# Side-chain preferences of an antibody Fv against a bacterial COQ10 START domain protein

The target is a bacterial protein annotated as a coenzyme Q-binding protein COQ10 with a START domain. Its site spans several strands, which mix charged and hydrophobic side chains, and the adjoining loops.

Target sequence: MTEIRRSALLPYSSGIIYQLINDVESYPQYMDGCVGAEVLSRSEDLMEARLDLAKAGIKLSFITRNQLKHNRSVSLKLVDGPFDDLRGEWTLLALGDEACKVSLHLHFVLANSLVGAATKQLFNSVANNLVDALVKRANAQYGK

Starting Fv: VH: EVTLKESGPALVKPTQTLTLTCTFSGFSLTKANVGVGWIRQPPGKALEWLANIYSSGAKRYNPSLKNRLTISKDTSKNQVVLTMTNMDPVDTATYYCARARYNFLIVWGQGTMVTVSS VL: DIQMTQSPSSLSASVGDRVTITCLASEDVGFLLAWYQQKPGKAPKLLIYAVSNLQSGVPSRFSGSGSGTDYTLTISSLQPEDFATYYCQQGFKGTITFGGGTKVEIK

Predicted starting complex, target first:
């Protein structure tokens, strides 16, 4: 069982960061260990997406259902994948019109029949880097 | 006990649309890691995956056929429906539905033979 | 597209023989690899999932191994009920692809 909690203060609006979080098909361009992504369906309050991860001989594909609250949060739950449980939440706190605090809380349990301890440690490392990768991407795209 | 059964026409004319229904029991499309897939097998040939649908309504299609395929579900009826447009004699095959888990096809229906007459 | 090349396409063997079937993936598929058995006129049946895990009710004479692109199904001592066609299957990157099949026949 693993919990991940990360946050960052960013000099970008919550709207900009919300759009970046939901641009999942761009994740393979900048997120270390992400090798594929596909949006399967999308509406104003819902997105379903597949993510493909690969690093150090470990490969995972999984699908999440994401509940969207415009500029405020993205809550994700497992649809299908090699997890016994996968849940997460991105939250955005607007700090005026030009800044925000982004937070990620992620809970996951990998399925023991499919993965071992090395896979758990590697996946935990990839997941802990999600906020930092988002920050780097935001700076590259919107940096002042 | 998990069972799945395919139903639909045994004969389809070229250019027509095929509609197949998978009716299942022993599980429901309500929890994570539950899906239903469709696979076909031409007589004497290998298996070919067509599509999956998951409990959330998320869908996956074989890229070579995705313009011809639509998959849908009715969770209350324990049914999944596959539609395949513009049928051709090369599409003659046995069509199977199967329970999917982690992209593995863990329980299969008996299959239904569909012939596309030219 | 991940392609699965299965070999041999057919083989003849006697009861008691060790049988080995190979599946080559066009790229590394990790643990998203399964094996199915199909008897004539019947639906396929899952034998092995995640490379090496036996599905419930599958005899221990069946085993799977491999990593990266190279995967193997082994039957340690062939039994009369094992004469069938065997398929490998990958599920990485959101698609499902089968091998061409290996028909195991009585010699």

Residues are numbered sequentially along each chain. Initially, the heavy chain lies against target Leu78 to Phe83 and neighbouring strands, while the light chain reaches target Lys59, Ser61 and the loop around Leu114. All structures and outcomes below are computed, and none has been checked by experiment.

## Candidate 1

Heavy-chain Ala58 to Asn and Phe104 to Val replace residues that only graze the target, the first at Leu40, Glu48 and Val79, the second at Leu114. The result is a predicted loss, so the starting design remains the current lead. Asn58 hydrogen-bonds to target Glu25 and Val39, but the pose shifts and heavy-chain Asn33 loses its bonds to target Val79 and Gly81, probably a poor exchange.

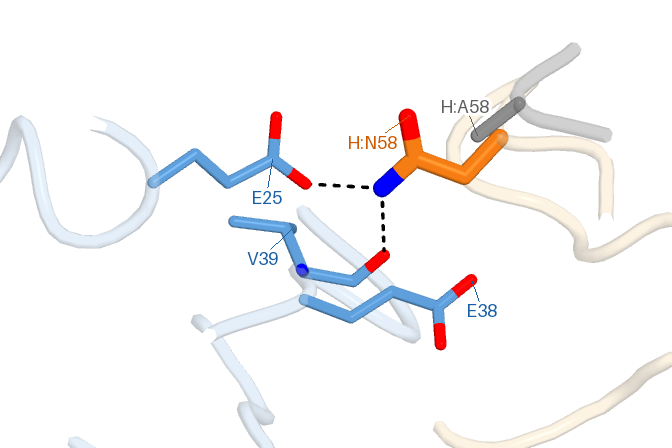
Heavy-chain Ala58 to Asn near target Glu25, Glu38 and Val39 (blue), with the old side chain (gray) overlaid on the pose of the new (orange). The close-ups each come from a single predicted structure, whose polar contacts are dashed; a bond that most other predictions lack is treated as absent in the text.

## Candidate 2

Light-chain Phe31 to Glu removes a ring resting on target Pro82, Leu114 and Val115, while heavy-chain Ala100 to Thr alters a residue without steady contact. A large predicted gain makes this the current lead. Thr100 stays uninvolved and Glu31 only brushes the target, but heavy-chain Phe104 now meets target Leu114, and heavy-chain Tyr102 bonds to the backbone of target Ser61. The pair may help CDR-H3 settle.

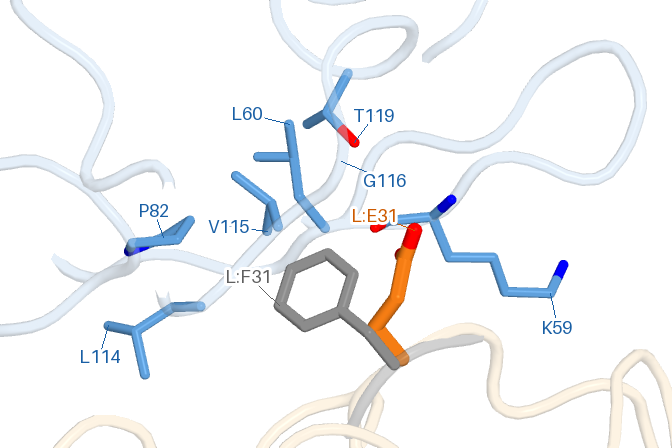
Light-chain Phe31 to Glu near target Pro82, Leu114, Val115 and Gly116.

## Candidate 3

Heavy-chain Tyr54 to Ile and Tyr102 to Leu remove two rings, one covering target Ile63, Val79 and Asp80, the other target Gly81, Pro82 and Leu114. Binding is predicted to diminish sharply. No reliable pose emerges, so contacts cannot explain the loss.

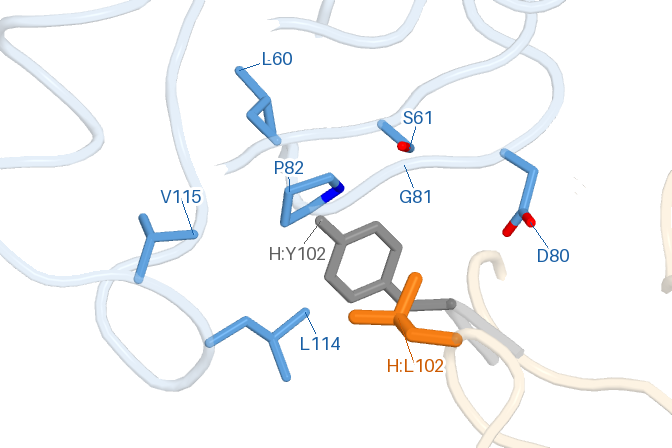
Heavy-chain Tyr102 to Leu, with target Ser61, Asp80, Pro82 and Leu114.

## Candidate 4

Light-chain Lys93, which touches target Asp52 and bonds through its backbone to target Ser61, changes to Phe; heavy-chain Ile106, lacking steady contact, changes to Leu. The pair is predicted to boost binding and is carried forward. Phe93 covers target Val35 and Asp52, and heavy-chain Arg101 gains a salt bridge to target Asp84. Either contact could contribute.

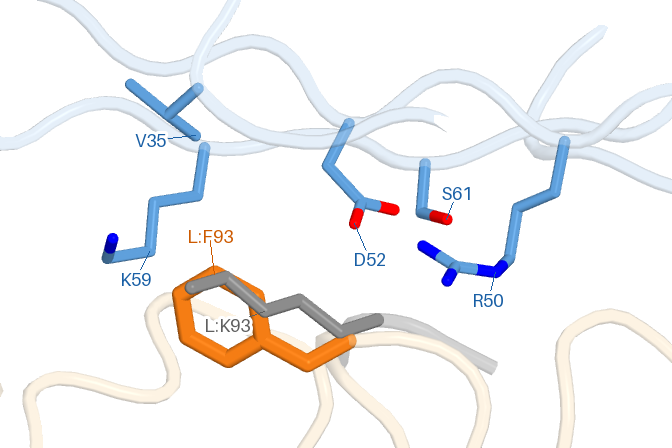
Light-chain Lys93 to Phe beside target Val35, Asp52 and Ser61.

## Candidate 5

Heavy-chain Arg101 to Val accompanies light-chain Glu31 to Leu and Gly94 to Asn. Arg101 engages target Phe83, Asp84 and Leu114, Glu31 bonds to target Gly116, and Gly94 skirts target Arg50. The predicted loss is large. Leu31 and Asn94 find other partners, but Val101 scarcely reaches the target and heavy-chain Asn33 loses its bond to target Val79, suggesting a disrupted polar network.

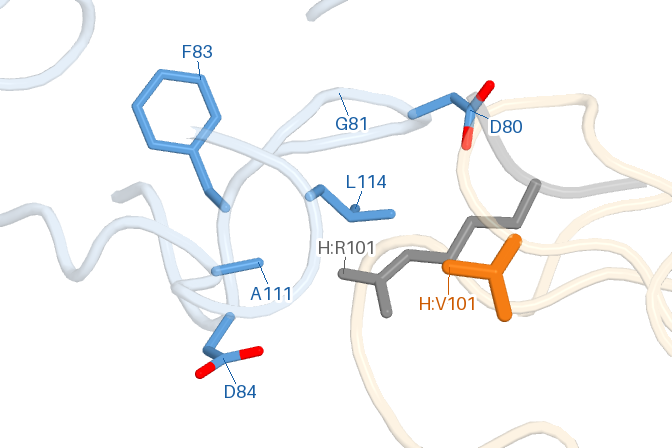
Heavy-chain Arg101 to Val near target Phe83, Asp84 and Leu114.

## Candidate 6

Heavy-chain Tyr54 to Val shortens the residue over target Ile63, Val79 and Asp80, and light-chain Asp28 to Gly removes a side chain lying against target Lys59. Together they are predicted to diminish binding greatly. Val54 no longer reaches Ile63, and Gly28 keeps only its backbone bond to Lys59, so reduced packing is a likely cause.

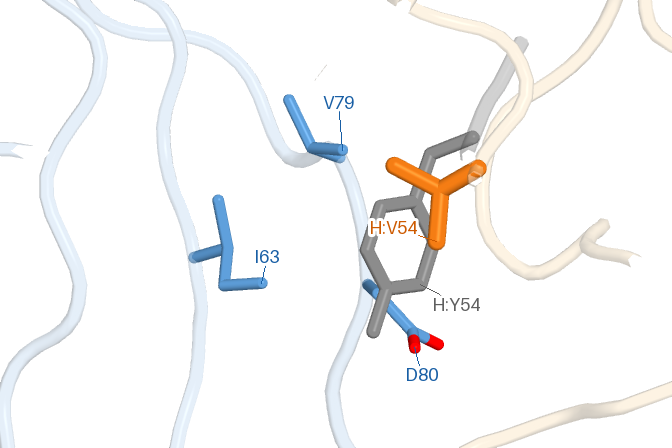
Heavy-chain Tyr54 to Val over target Ile63, Val79 and Asp80.

## Candidate 7

Heavy-chain Gly57, marginally touching target Glu48, changes to Asp, and light-chain Glu31, bonded to target Gly116, changes to Asn. Predicted binding is essentially unchanged, and the current lead stands. Asp57 pairs with target Arg65 but sits near the like-charged Glu48, effects that may cancel. Asn31 makes only glancing contact, suggesting that charge is dispensable there.

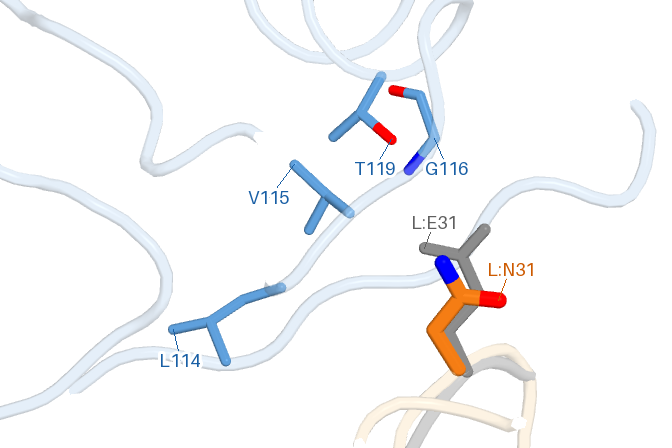
Light-chain Glu31 to Asn near target Leu114, Val115 and Gly116.

## Candidate 8

Heavy-chain Ala32 to Val and Arg60 to Leu join light-chain Phe93 to Gly. Ala32 touches target Leu78, Arg60 target Leu40, and Phe93 target Val35 and Asp52. A predicted gain brings all three into the current lead. Val32 adds target Val79, Leu60 adds target Ile63, and the Gly93 backbone bonds to target Arg50 and Ser61. Aliphatic side chains plausibly suit these hydrophobic strand patches, although no substitution is isolated.

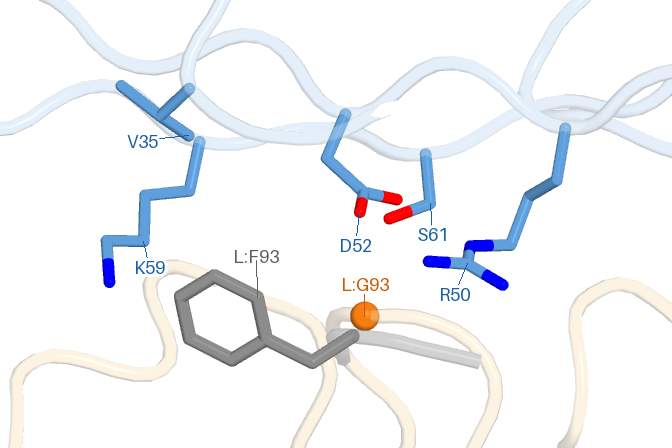
Light-chain Phe93 to Gly beside target Val35, Arg50, Asp52 and Ser61.

## Candidate 9

Heavy-chain Val32 to Ser and light-chain Gly93 to Lys alter the residues facing target Leu78 and Val79, and target Arg50 and Ser61, respectively. The prediction hardly moves, and neither is kept. Ser32 retains Leu78, while Lys93 keeps the Ser61 bond and adds target Asp52, perhaps offsetting the lost contacts.

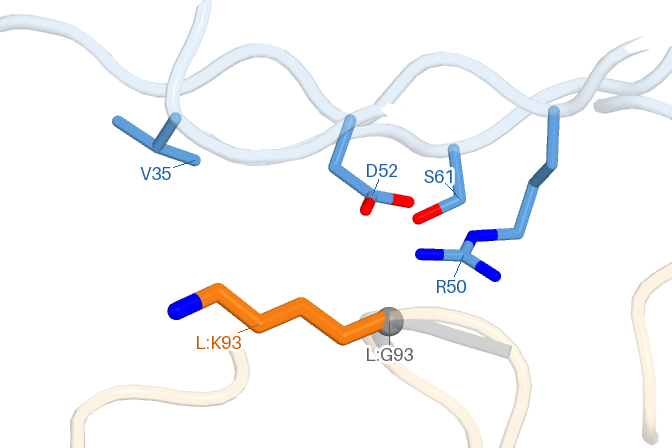
Light-chain Gly93 to Lys near target Arg50, Asp52 and Ser61.

## Candidate 10

Heavy-chain Ala58 to Lys and Leu60 to Gln place polar side chains where alanine meets target Glu48 and leucine meets target Leu40 and Ile63. A large predicted loss follows. Crowding or poorer hydrophobic packing is conceivable, but the complex is modelled too uncertainly to tell.

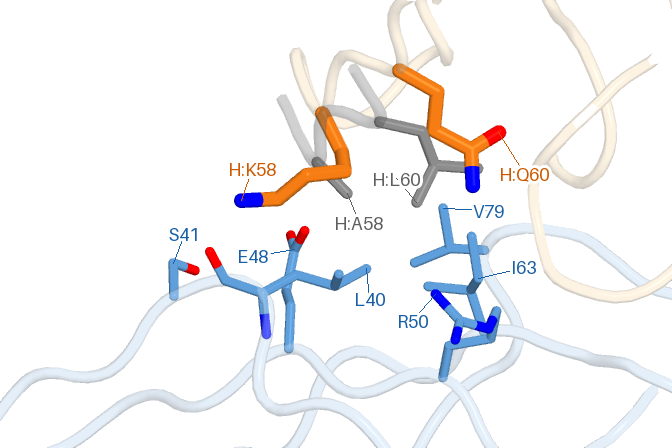
Heavy-chain Ala58 to Lys and Leu60 to Gln, with target Leu40, Glu48 and Ile63.

## Candidate 11

Heavy-chain Phe104, resting on target Leu114, changes to Arg, and light-chain Gly30, just reaching target Lys59, changes to Ser. Predicted binding stays level, leaving the current lead in place. Arg104 still contacts Leu114, presumably through its aliphatic stem. Ser30 engages target Ile58 and Lys59 without evident net benefit.

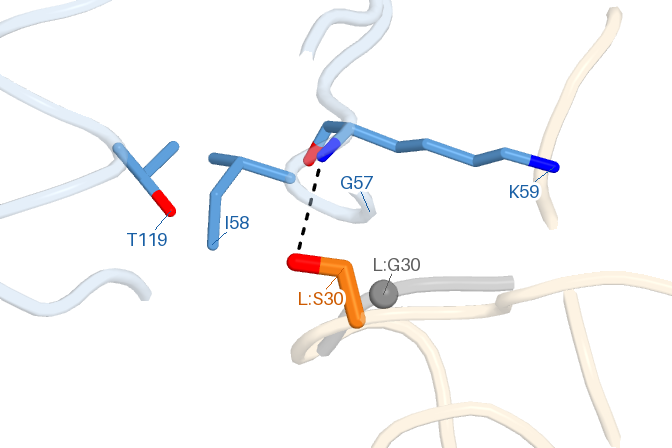
Light-chain Gly30 to Ser beside target Gly57, Ile58 and Lys59.

## Candidate 12

Heavy-chain Asn33 to Tyr and Arg101 to Trp replace residues that both bond to the backbone of target Gly81 and Phe83. This candidate is predicted to diminish binding markedly. Tyr33 bonds to target Phe83, Asp84 and Asp85 but loses the backbone pairing with target Val79, and Trp101 keeps only target Leu114. Bulky rings appear to fit this polar network poorly.

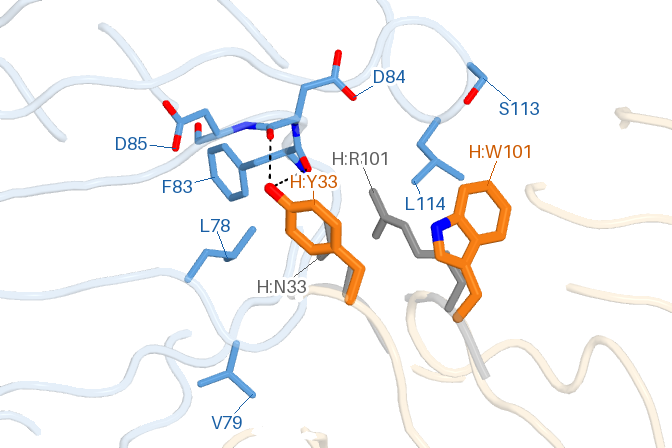
Heavy-chain Asn33 to Tyr and Arg101 to Trp near target Val79, Phe83, Asp84 and Leu114.

## Candidate 13

Heavy-chain Tyr102 to Trp is paired with light-chain Tyr49 to Arg. Tyr102 links target Ser61 with Asp80 to Pro82 and Leu114, while Tyr49 lies on target Ser113 and Leu114. The outcome is a predicted loss. Trp102 adds target Ala111 but gives up the Ser61 bond, and Arg49 makes little contact. Either missing tyrosine could be responsible.

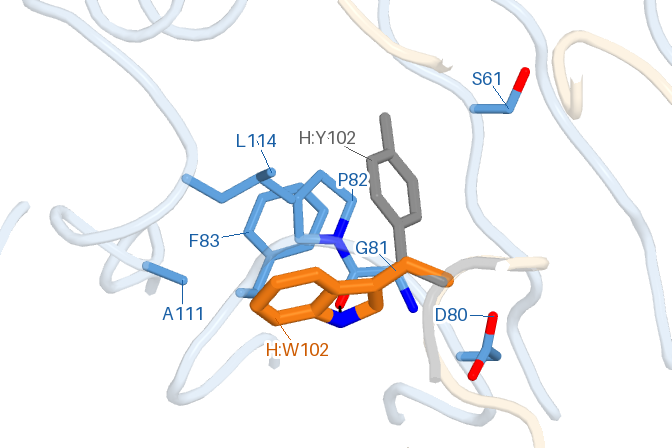
Heavy-chain Tyr102 to Trp among target Ser61, Pro82, Ala111 and Leu114.

## Candidate 14

The substitutions are light-chain Asn53 to Asp, Gly93 to Leu and Gly94 to Ser. Asn53 bonds to the backbone of target Ser113, Gly93 bonds to target Arg50 and Ser61, and Gly94 grazes target Arg50 and Asp52. The predicted loss is severe. Ser94 bonds to Arg50 and Leu93 touches Asp52, but positions 53 and 93 forfeit their hydrogen bonds, which probably matters more.

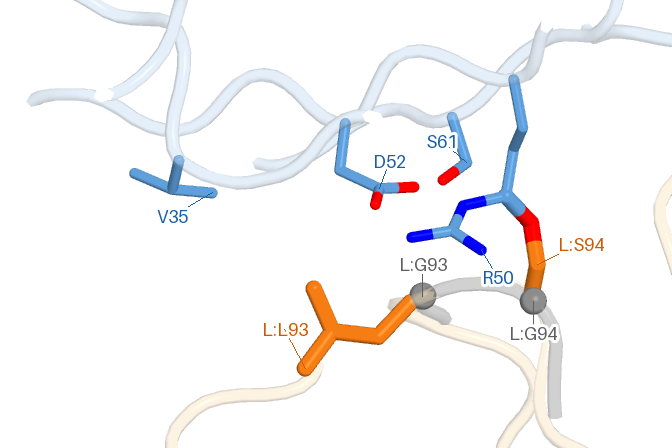
Light-chain Gly93 to Leu and Gly94 to Ser near target Arg50, Asp52 and Ser61.

## Candidate 15

Heavy-chain Asn33 to Met removes the amide bonded to target Gly81 and Phe83, and heavy-chain Leu60 to Tyr enlarges the residue on target Leu40 and Ile63. They are predicted to diminish binding steeply. Tyr60 adds target Arg50, whereas Met33 touches target Leu78 but cannot replace the amide's bonds, a plausible source of the loss.

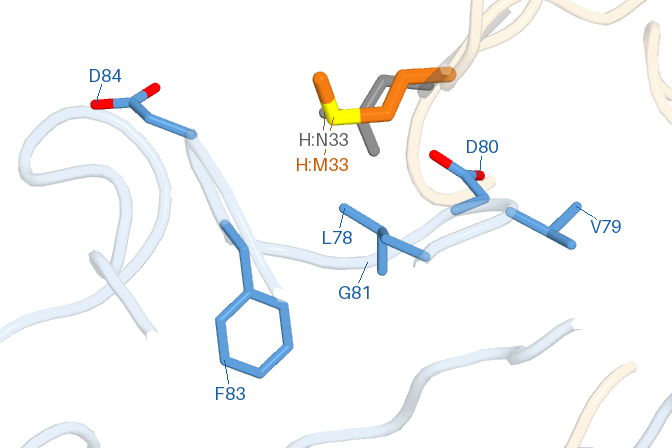
Heavy-chain Asn33 to Met beside target Leu78, Val79, Gly81 and Phe83.

## Candidate 16

Light-chain Glu31, Leu32 and Gly93 each change to Phe. Glu31 contacts target Val115 and Gly116, Leu32 brushes target Leu60 and Ser61, and Gly93 bonds to target Arg50 and Ser61. A predicted loss results. Every ring finds a surface to cover, yet positions 31 and 93 lose their hydrogen bonds, as does heavy-chain Arg101. The added packing apparently fails to compensate.

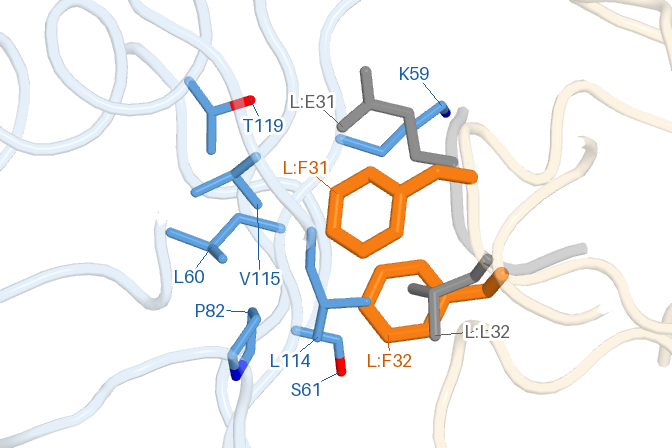
Light-chain Glu31 to Phe and Leu32 to Phe near target Leu60, Ser61, Pro82 and Val115.

## Candidate 17

Heavy-chain Asn33, bonded to target Val79, Gly81 and Phe83, changes to Ala, and light-chain Glu27, at the fringe of target Lys59, changes to Trp. Binding is predicted to diminish. Trp27 remains peripheral and Ala33 keeps only the backbone pairing with Val79, again suggesting that the amide matters.

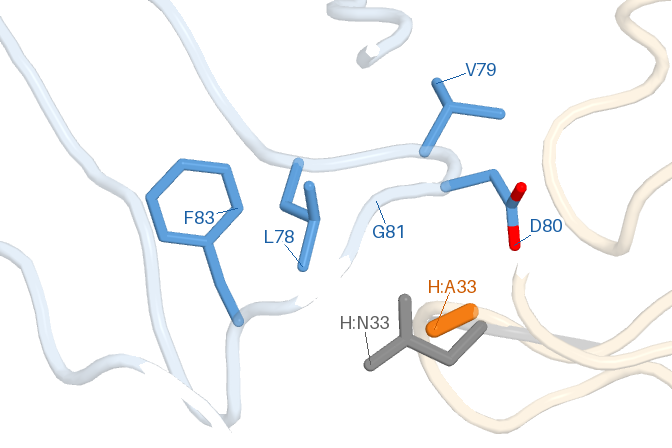
Heavy-chain Asn33 to Ala beside target Val79, Gly81 and Phe83.

## The resulting design and the target's preferences

Candidate 8 is the best overall, with a confidently modelled interface and a large predicted gain over the start. It carries heavy-chain Val32, Leu60, Thr100 and Leu106 and light-chain Glu31 and Gly93.

Final Fv: VH: EVTLKESGPALVKPTQTLTLTCTFSGFSLTKVNVGVGWIRQPPGKALEWLANIYSSGAKLYNPSLKNRLTISKDTSKNQVVLTMTNMDPVDTATYYCARTRYNFLLVWGQGTMVTVSS VL: DIQMTQSPSSLSASVGDRVTITCLASEDVGELLAWYQQKPGKAPKLLIYAVSNLQSGVPSRFSGSGSGTDYTLTISSLQPEDFATYYCQQGFGGTITFGGGTKVEIK

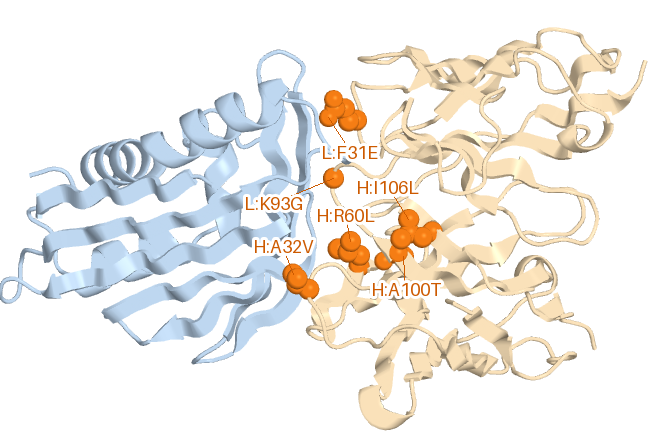
The final complex, with the target pale blue, the binder pale orange and side chains that differ from the start as orange spheres.

Because substitutions always come in groups, individual preferences are inferred. The predictions favor a heavy-chain core in which Asn33 and Arg101 hydrogen-bond to the backbone of target Gly81 and Phe83, Tyr54 spans target Ile63 and Val79, and Tyr102 packs against target Pro82 and Leu114 while bonding to target Ser61. Around this core, they favor a small heavy-chain residue at 58 and leucine at 60, whereas heavy-chain positions 32 and 104 tolerate some variation.

On the light chain, the predictions favor polar Glu or Asn at 31 and retention of Asp28, Tyr49 and Asn53. Gly or Lys at 93 preserves a backbone bond to target Ser61, while Phe there has mixed outcomes. The predictions argue against hydrophobic residues at light-chain 31, aliphatic replacements for the core tyrosines, and giving up the heavy-chain hydrogen bonds to the target backbone for extra bulk.